Minibinder variants against a bacterial HTH marR-type domain-containing protein

An arginine stands out at one end of the binding site on this bacterial HTH marR-type domain-containing protein, where it meets two acidic side chains and a phenylalanine of the starting design, an 88-residue minibinder. All structures and outcomes here come from computational prediction, and none has been measured.

Target sequence: MACTSANEQLFDHLVRCETRLYNAVGERLKADHGIVASQFEFLRYLGRHPRSRVADIATTFAVGIGATSKGIDRLEARRWVRRVPNPEDRRSSLIELTPAGRDLVAAAEQTFREQLETLLAPAITDDQARTLMPVLAALRHALEQRNIGLPTG

Starting design: MSKLQRQLFKLLDKMFEILEELEKSGKITFAEYYKYWVIARFLKSLVEDAGDEEKFLRALFEEIKKLYKEVLGMTDEEFEEYAKKFAN

The two are predicted to dock like this:
């Protein structure tokens, strides 16, 4: 029988927990706001990186510019984002949240927080979360300081 | 659900199975598995967003083709033929 190291087990648990939490949040976002995970991810990205180009978004999510542009078109049709002229390059547009898009991101992030609390509360206590938080924060900080594993999504 | 949208969901569901098998057999690392898994997950959400919009679904077909080429080394022609299995 192969012995899986404690670090391998820790990593496996982190990934599997993230996956299940992410999917459960996605279901709640669809139910409460009528958006799917990719739409939430685009909108949240734009809140953090205002006036991005479609190419910047495409690189971030590792999806081609054409498919990304189609996804953005659907957000624009819902009036959550708008394309504005790029003063530095007339051949491209900058993408920004509308006021409705900013309101949606704020509401969806609240749904995200509420769903996480609902999902975590039966599994871990507040004291356990407080103990775990500094450990995970230290790991994140160490990785980010050395630019290890830059995020793609 | 359109036939194209259904085909794309099936191709992505199969990709999840392929990635799991490749990692279990040691042909890819867990990091490679997770990288491609995250991409496939995002593409599946885009397929859901697309609904029956033909142009969006066709753009997503091309993205799924890129994923299959990168993970399995298929040529364009090999993928096109393979994808026919999922057209019904």
């Amino acid at each position: 029988m192969a012995c899986t190291s404690a670090n391998e087990q820790l990593f496996d648990h982190l990934v599997r927990c993230e996956t299940r939490l992410y999917n459960a949040v996605g279901e709640r976002l669809k139910a409460d706001h009528g958006i799917v995970a990719s739409q939430f991810e685009f909108l949240r990205y734009l809140g953090r990186h205002p006036r991005s180009r479609v190419a910047d978004i495409a690189t971030t999510f590792a999806v081609g510019i054409g498919a990304t542009s189609k996804g953005i078109d659907r957000l624009e049709a819902r009036r959550w984002v708008r394309r504005v002229p790029n003063p530095e390059d007339r051949r491209s547009s900058l993408i920004e949240l509308t006021p409705a898009g900013r309101d949606l991101v704020a509401a969806a992030e609240q749904t995200f927080r509420e769903q996480l609390e609902t999902l975590l509360a039966p599994a871990i206590t507040d004291d356990q979360a407080r103990t775990l938080m500094p450990v995970l924060a230290a790991l994140r900080h160490a990785l980010e300081q050395r630019n290890i594993g830059l995020p793609t999504g | 659900m359109s036939k194209l949208q259904r085909q794309l969901f099936k191709l992505l569901d199969k990709m999840f199975e392929i990635l799991e098998e490749l990692e279990k057999s040691g042909k890819i690392t867990f990091a490679e598995y997770y990288k491609y898994w995250v991409i496939a997950r995002f593409l599946k959400s885009l397929v859901e967003d697309a609904g029956d919009e033909e142009k969006f679904l066709r753009a997503l077909f091309e993205e799924i083709k890129k994923l299959y080429k990168e993970v399995l080394g298929m040529t364009d022609e090999e993928f096109e033929e393979y994808a026919k299995k999922f057209a019904n």

That arginine is target R74. Binder helix 2 runs toward it from target F11 and V15, passing target S38, while helix 3 covers the stretch from target V63 to R74. Residues belong to the binder unless marked as the target's. Each variant is made from the current lead and compared with it, beginning with the starting design.

1. K66L leaves predicted binding essentially unchanged, and the edit is not kept. The helix 3 lysine only grazes target G64, and leucine makes no lasting contact, so a hydrophobic side chain here seems to have little to bury against.

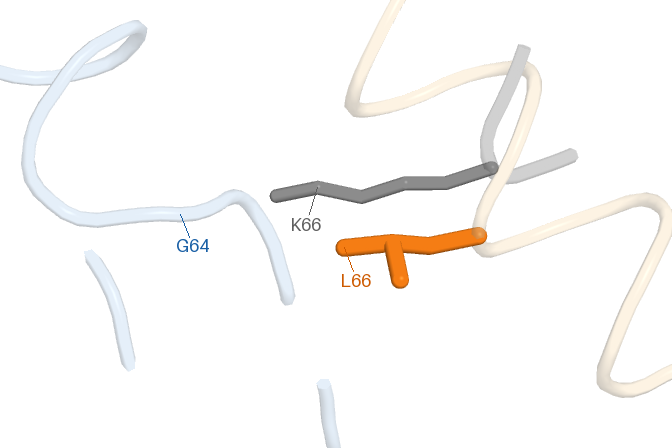
K66L beside target G64, with the old side chain in gray, the new one in orange and the target in blue. In every panel, a dashed line is a polar contact in that particular model; the text counts only contacts that most of the models share.

2. F42M improves predicted binding and gives a new current lead. On helix 2, the phenylalanine lies against target S38, E41, F42, F61 and V63. Methionine retains target S38, E41 and F61, while E63 loses target A67. The shorter contact list does not explain the gain, though a flexible chain may fit this partly polar surface more easily than a rigid ring.

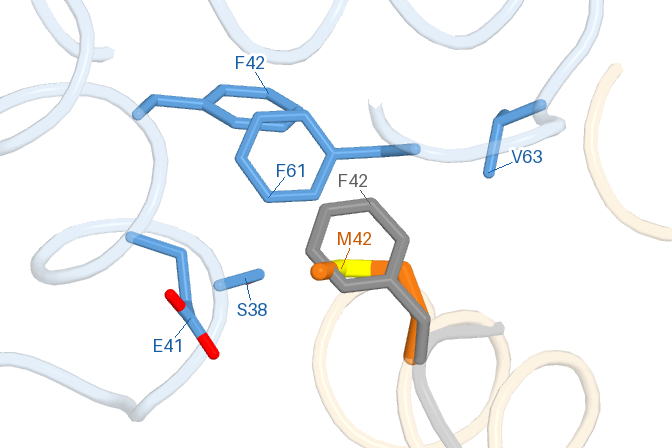
F42M among target S38, E41, F42, F61 and V63.

3. With V38T and E63F together, predicted binding is greatly reduced. Position 38 has no stable target contact either way. On helix 3, F63 rests on target A62, V63 and G64 but lacks the glutamate's hydrogen bond to the target G64 backbone. That loss is a plausible cause, although the two edits are not separated.

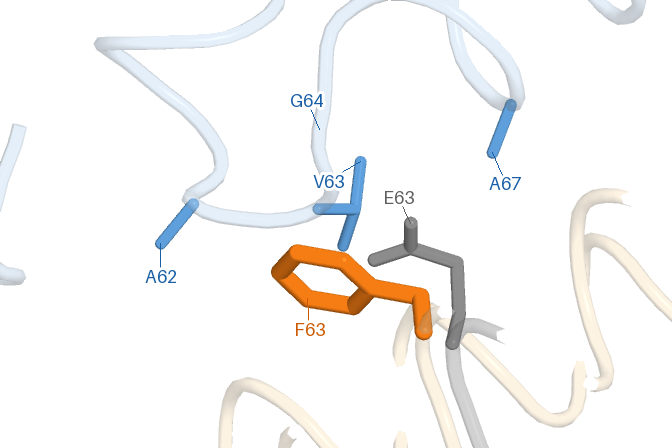
E63F with target A62, V63, G64 and A67.

4. F56L sharply reduces predicted binding. The helix 3 ring spans target A67, K70, G71 and R74, where the glycine leaves room for a broad, flat side chain. Leucine may be too small to cover this patch, but the variant cannot be placed reliably, so its contacts are unknown.

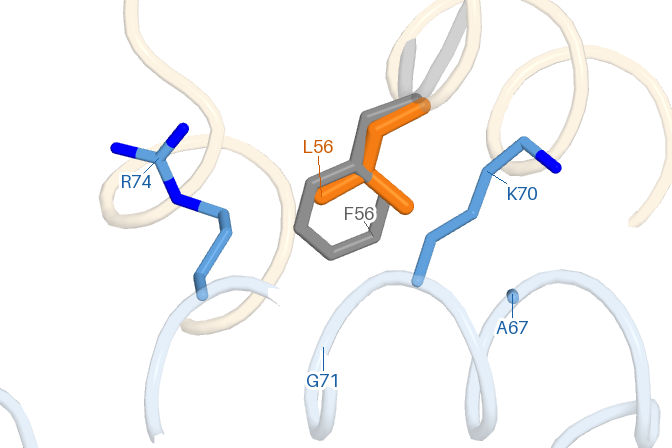
F56L with target A67, K70, G71 and R74.

5. After L46I, predicted binding is reduced. Leucine reaches from helix 2 to target S38, F42 and V63, whereas isoleucine reaches only target V63. The two are equal in size, which suggests that branching near the backbone is a poorer shape for this spot.

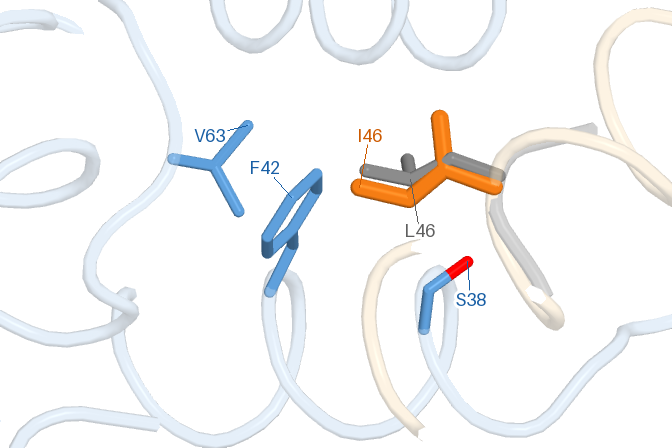
L46I near target S38, F42 and V63.

6. E63H brings a large reduction in predicted binding. Histidine touches target V63 and G64, and the hydrogen bond moves from the backbone of target G64 to that of target V63. The new bond apparently cannot replace the one made by a carboxylate, a good acceptor for backbone NH groups.

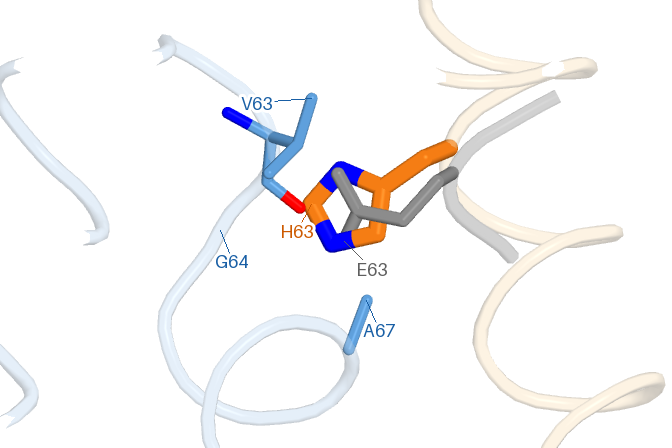
E63H beside target V63, G64 and A67.

7. With A50L, predicted binding is strongly reduced. The helix 2 alanine just brushes target R74. Leucine may crowd this end of the interface, but the modelled complex is too uncertain to show how.

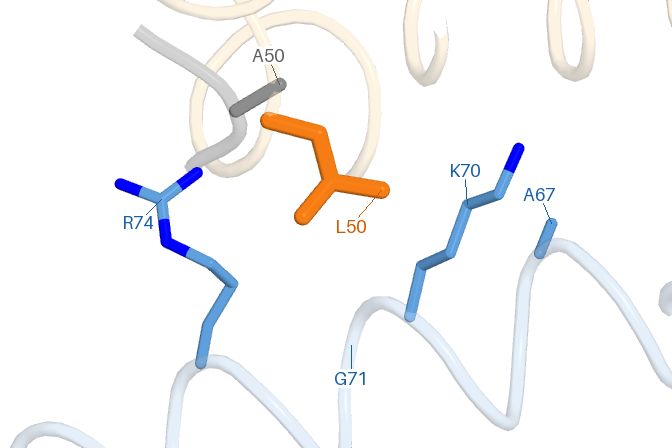
A50L with target A67, K70, G71 and R74.

8. E23Y and F30G together improve predicted binding, and both enter the current lead. On helix 1, tyrosine reaches target F11, where glutamate had no steady partner. On helix 2, glycine gives up the ring's packing against target F11, D12 and V15. E20 also gains a salt bridge to target R16, although K24 brings a like charge near that arginine. Drawing helix 1 into the interface may outweigh the losses, but neither edit can be credited alone.

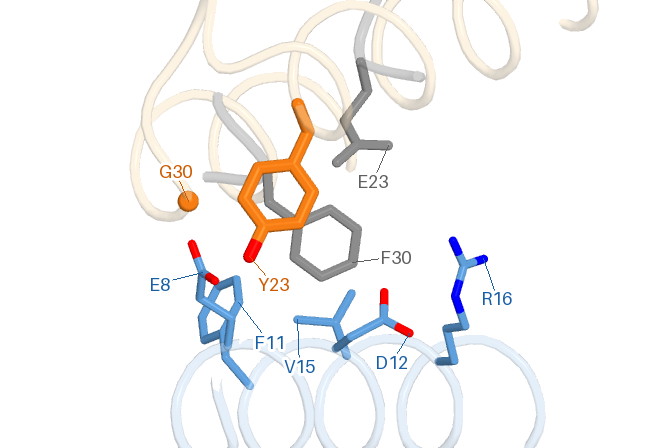
F30G and E23Y with target E8, F11, D12, V15 and R16.

9. R41I reduces predicted binding. Both side chains lie against target Y22, but only arginine forms a salt bridge with target E18. The missing charge pair probably costs more than is recovered by a new contact between W37 and target V15.

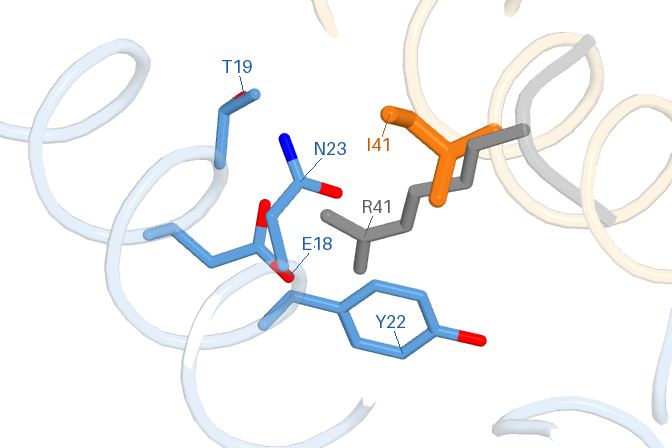
R41I near target E18, T19, Y22 and N23.

10. Combining Y34W with A50D greatly reduces predicted binding. Tryptophan touches target V15 and E18 but loses the tyrosine's hydrogen bond to the latter. D50 gains a backbone hydrogen bond with target R74, while S45 loses its bond to the target A37 backbone. The lost bonds, the larger residue at 50, or both could be responsible.

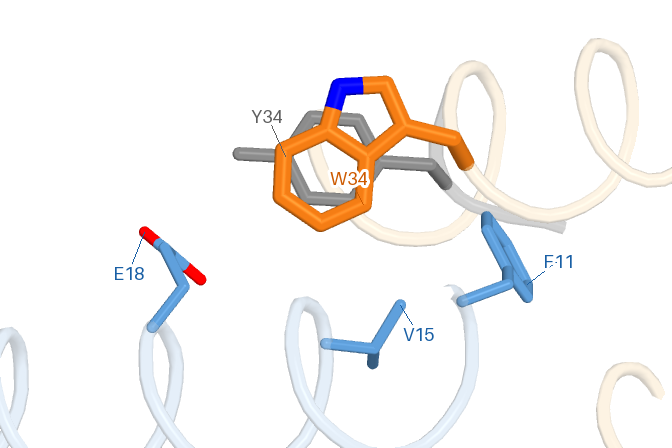
Y34W with target F11, V15 and E18.

11. With W37L, predicted binding is improved, and the variant becomes the current lead. Leucine sits on target T19 just as tryptophan does. Nearby, Y23 gains a hydrogen bond to target D12, Y34 settles against target E18, and K24 is no longer close to target R16. The smaller side chain may let its neighbours seat better.

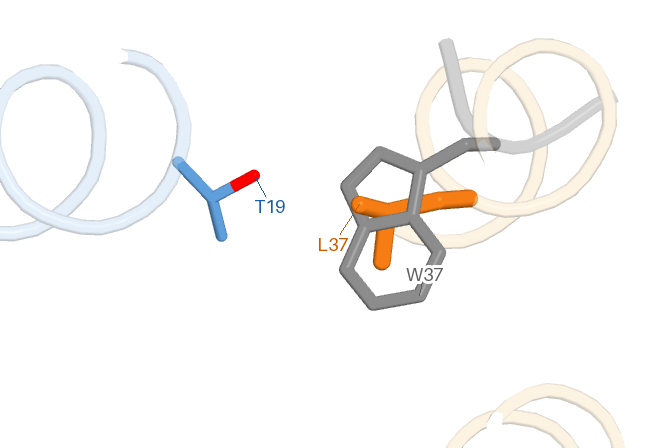
W37L beside target T19.

12. L60F reduces predicted binding by a wide margin. The helix 3 leucine hardly reaches target A67, and phenylalanine packs against it. Some contacts appear elsewhere, but L43 and L46 both lose target V63, and L37 loses target T19. The added bulk seems to shift helix 2 out of position.

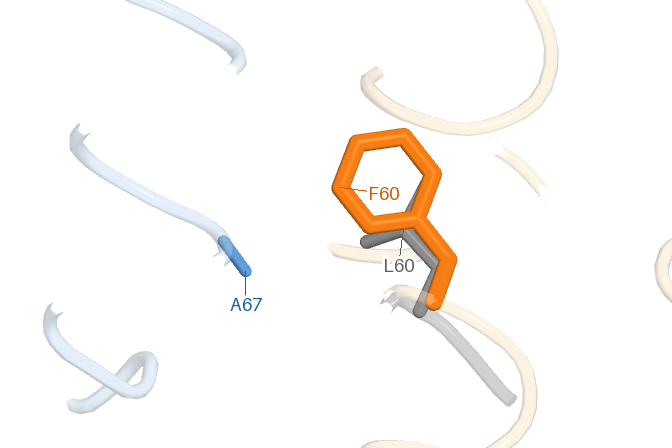
L60F beside target A67.

13. Y33I results in reduced predicted binding. The tyrosine leans on target V15, whereas isoleucine finds no regular partner. The hydrogen bonds from Y23 to target D12 and from Y34 to target E18 also disappear, as does the L37 contact with target T19, so the ring may steady this whole region.

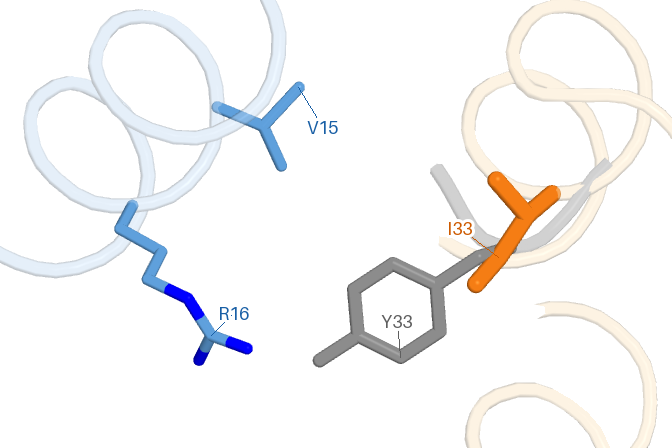
Y33I near target V15 and R16.

14. When Y23E is paired with S45P, predicted binding is greatly reduced. Glutamate loses the tyrosine's contacts with target D12 and R16. Proline touches target V36 but forfeits the serine's hydrogen bonds to the backbone of target A37 and S38 and to the target S38 side chain. It may also distort helix 2, though each edit's share of the loss is unknown.

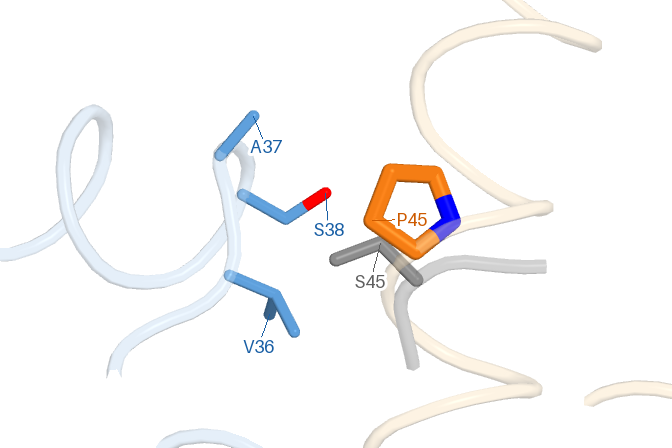
S45P with target V36, A37 and S38.

15. Y33F plus D49E sharply reduces predicted binding. F33 keeps the contact with target V15. E49 stays near target Q39 and R74, but trades the hydrogen bond to target Q39 for one to target S38 and loses the salt bridge to target R74. This points to the longer acid as the problem, without excluding a role for the hydroxyl lost at 33.

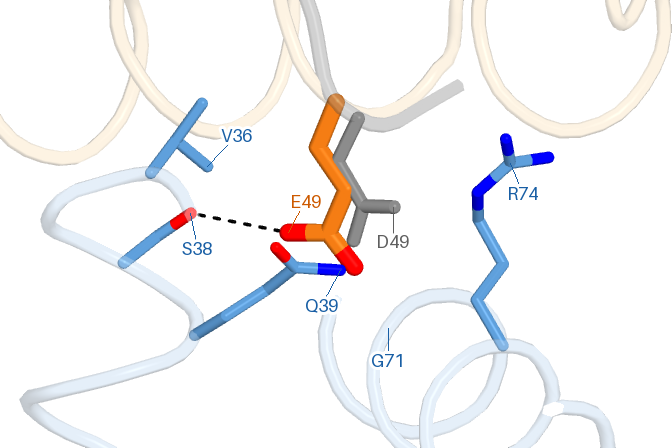
D49E among target V36, S38, Q39, G71 and R74.

16. With E63Y, predicted binding is strongly reduced. Tyrosine covers target V63, G64 and A67 without bonding to the target G64 backbone, and A59 loses target A67. Phenylalanine, histidine and tyrosine at 63 all lack that bond, so its loss, the missing charge or the bulk of a ring could explain their shared result.

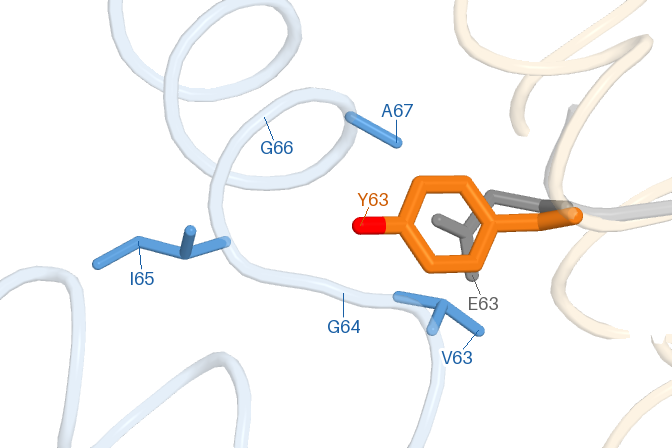
E63Y alongside target V63, G64, I65, G66 and A67.

17. A50W greatly reduces predicted binding. Where alanine only skims target R74, tryptophan spreads over target A67, K70, G71 and R74, the patch used by F56. F56 loses target A67, and the distant Y23 and L37 lose contacts too. The two rings probably compete for one surface and displace the binder.

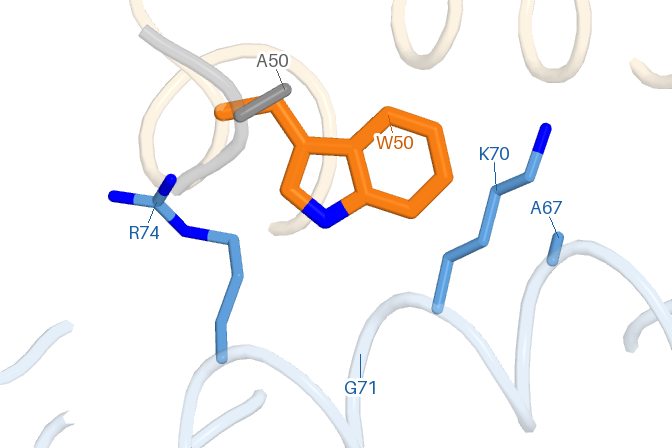
A50W with target A67, K70, G71 and R74.

The best design overall is variant 11, which carries E23Y, F30G, W37L and F42M. Its predicted binding is greatly improved over the starting design, and its interface is modelled with confidence.

Final design: MSKLQRQLFKLLDKMFEILEELYKSGKITGAEYYKYLVIARMLKSLVEDAGDEEKFLRALFEEIKKLYKEVLGMTDEEFEEYAKKFAN

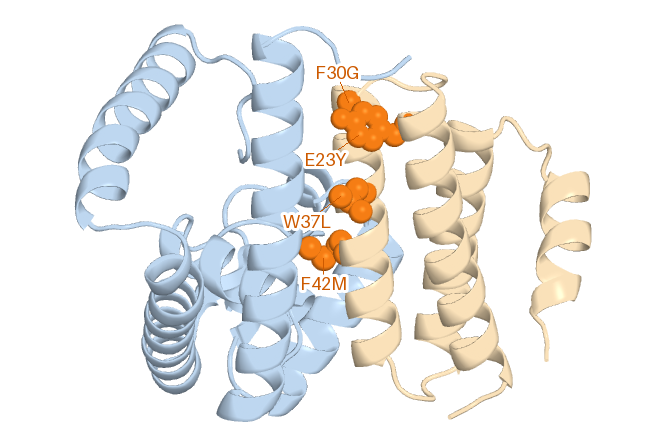
The final complex, with the target in pale blue, the binder in pale orange and the side chains that differ from the start as orange spheres.

For this target, the predictions favor precisely placed polar groups. On helix 2, these are an aspartate at 49 for target Q39 and R74, a serine at 45 for target A37 and S38, and an arginine at 41 and a tyrosine at 34 for target E18. On helix 3, a glutamate at 63 meets the target G64 backbone. The evidence for 34, 45 and 49 comes only from paired edits.

For packing, they favor phenylalanine at 56 over target G71, leucine at 46 and methionine at 42 near target S38 and F42, leucine at 37 on target T19, and an aromatic ring at 33 on target V15. Tyrosine at 23, introduced together with glycine at 30, extends the interface to target D12 and R16. The changes to avoid are larger residues at 50, rings at 60 or 63, and swaps that give up an existing salt bridge or hydrogen bond, even when the new side chain touches more of the target.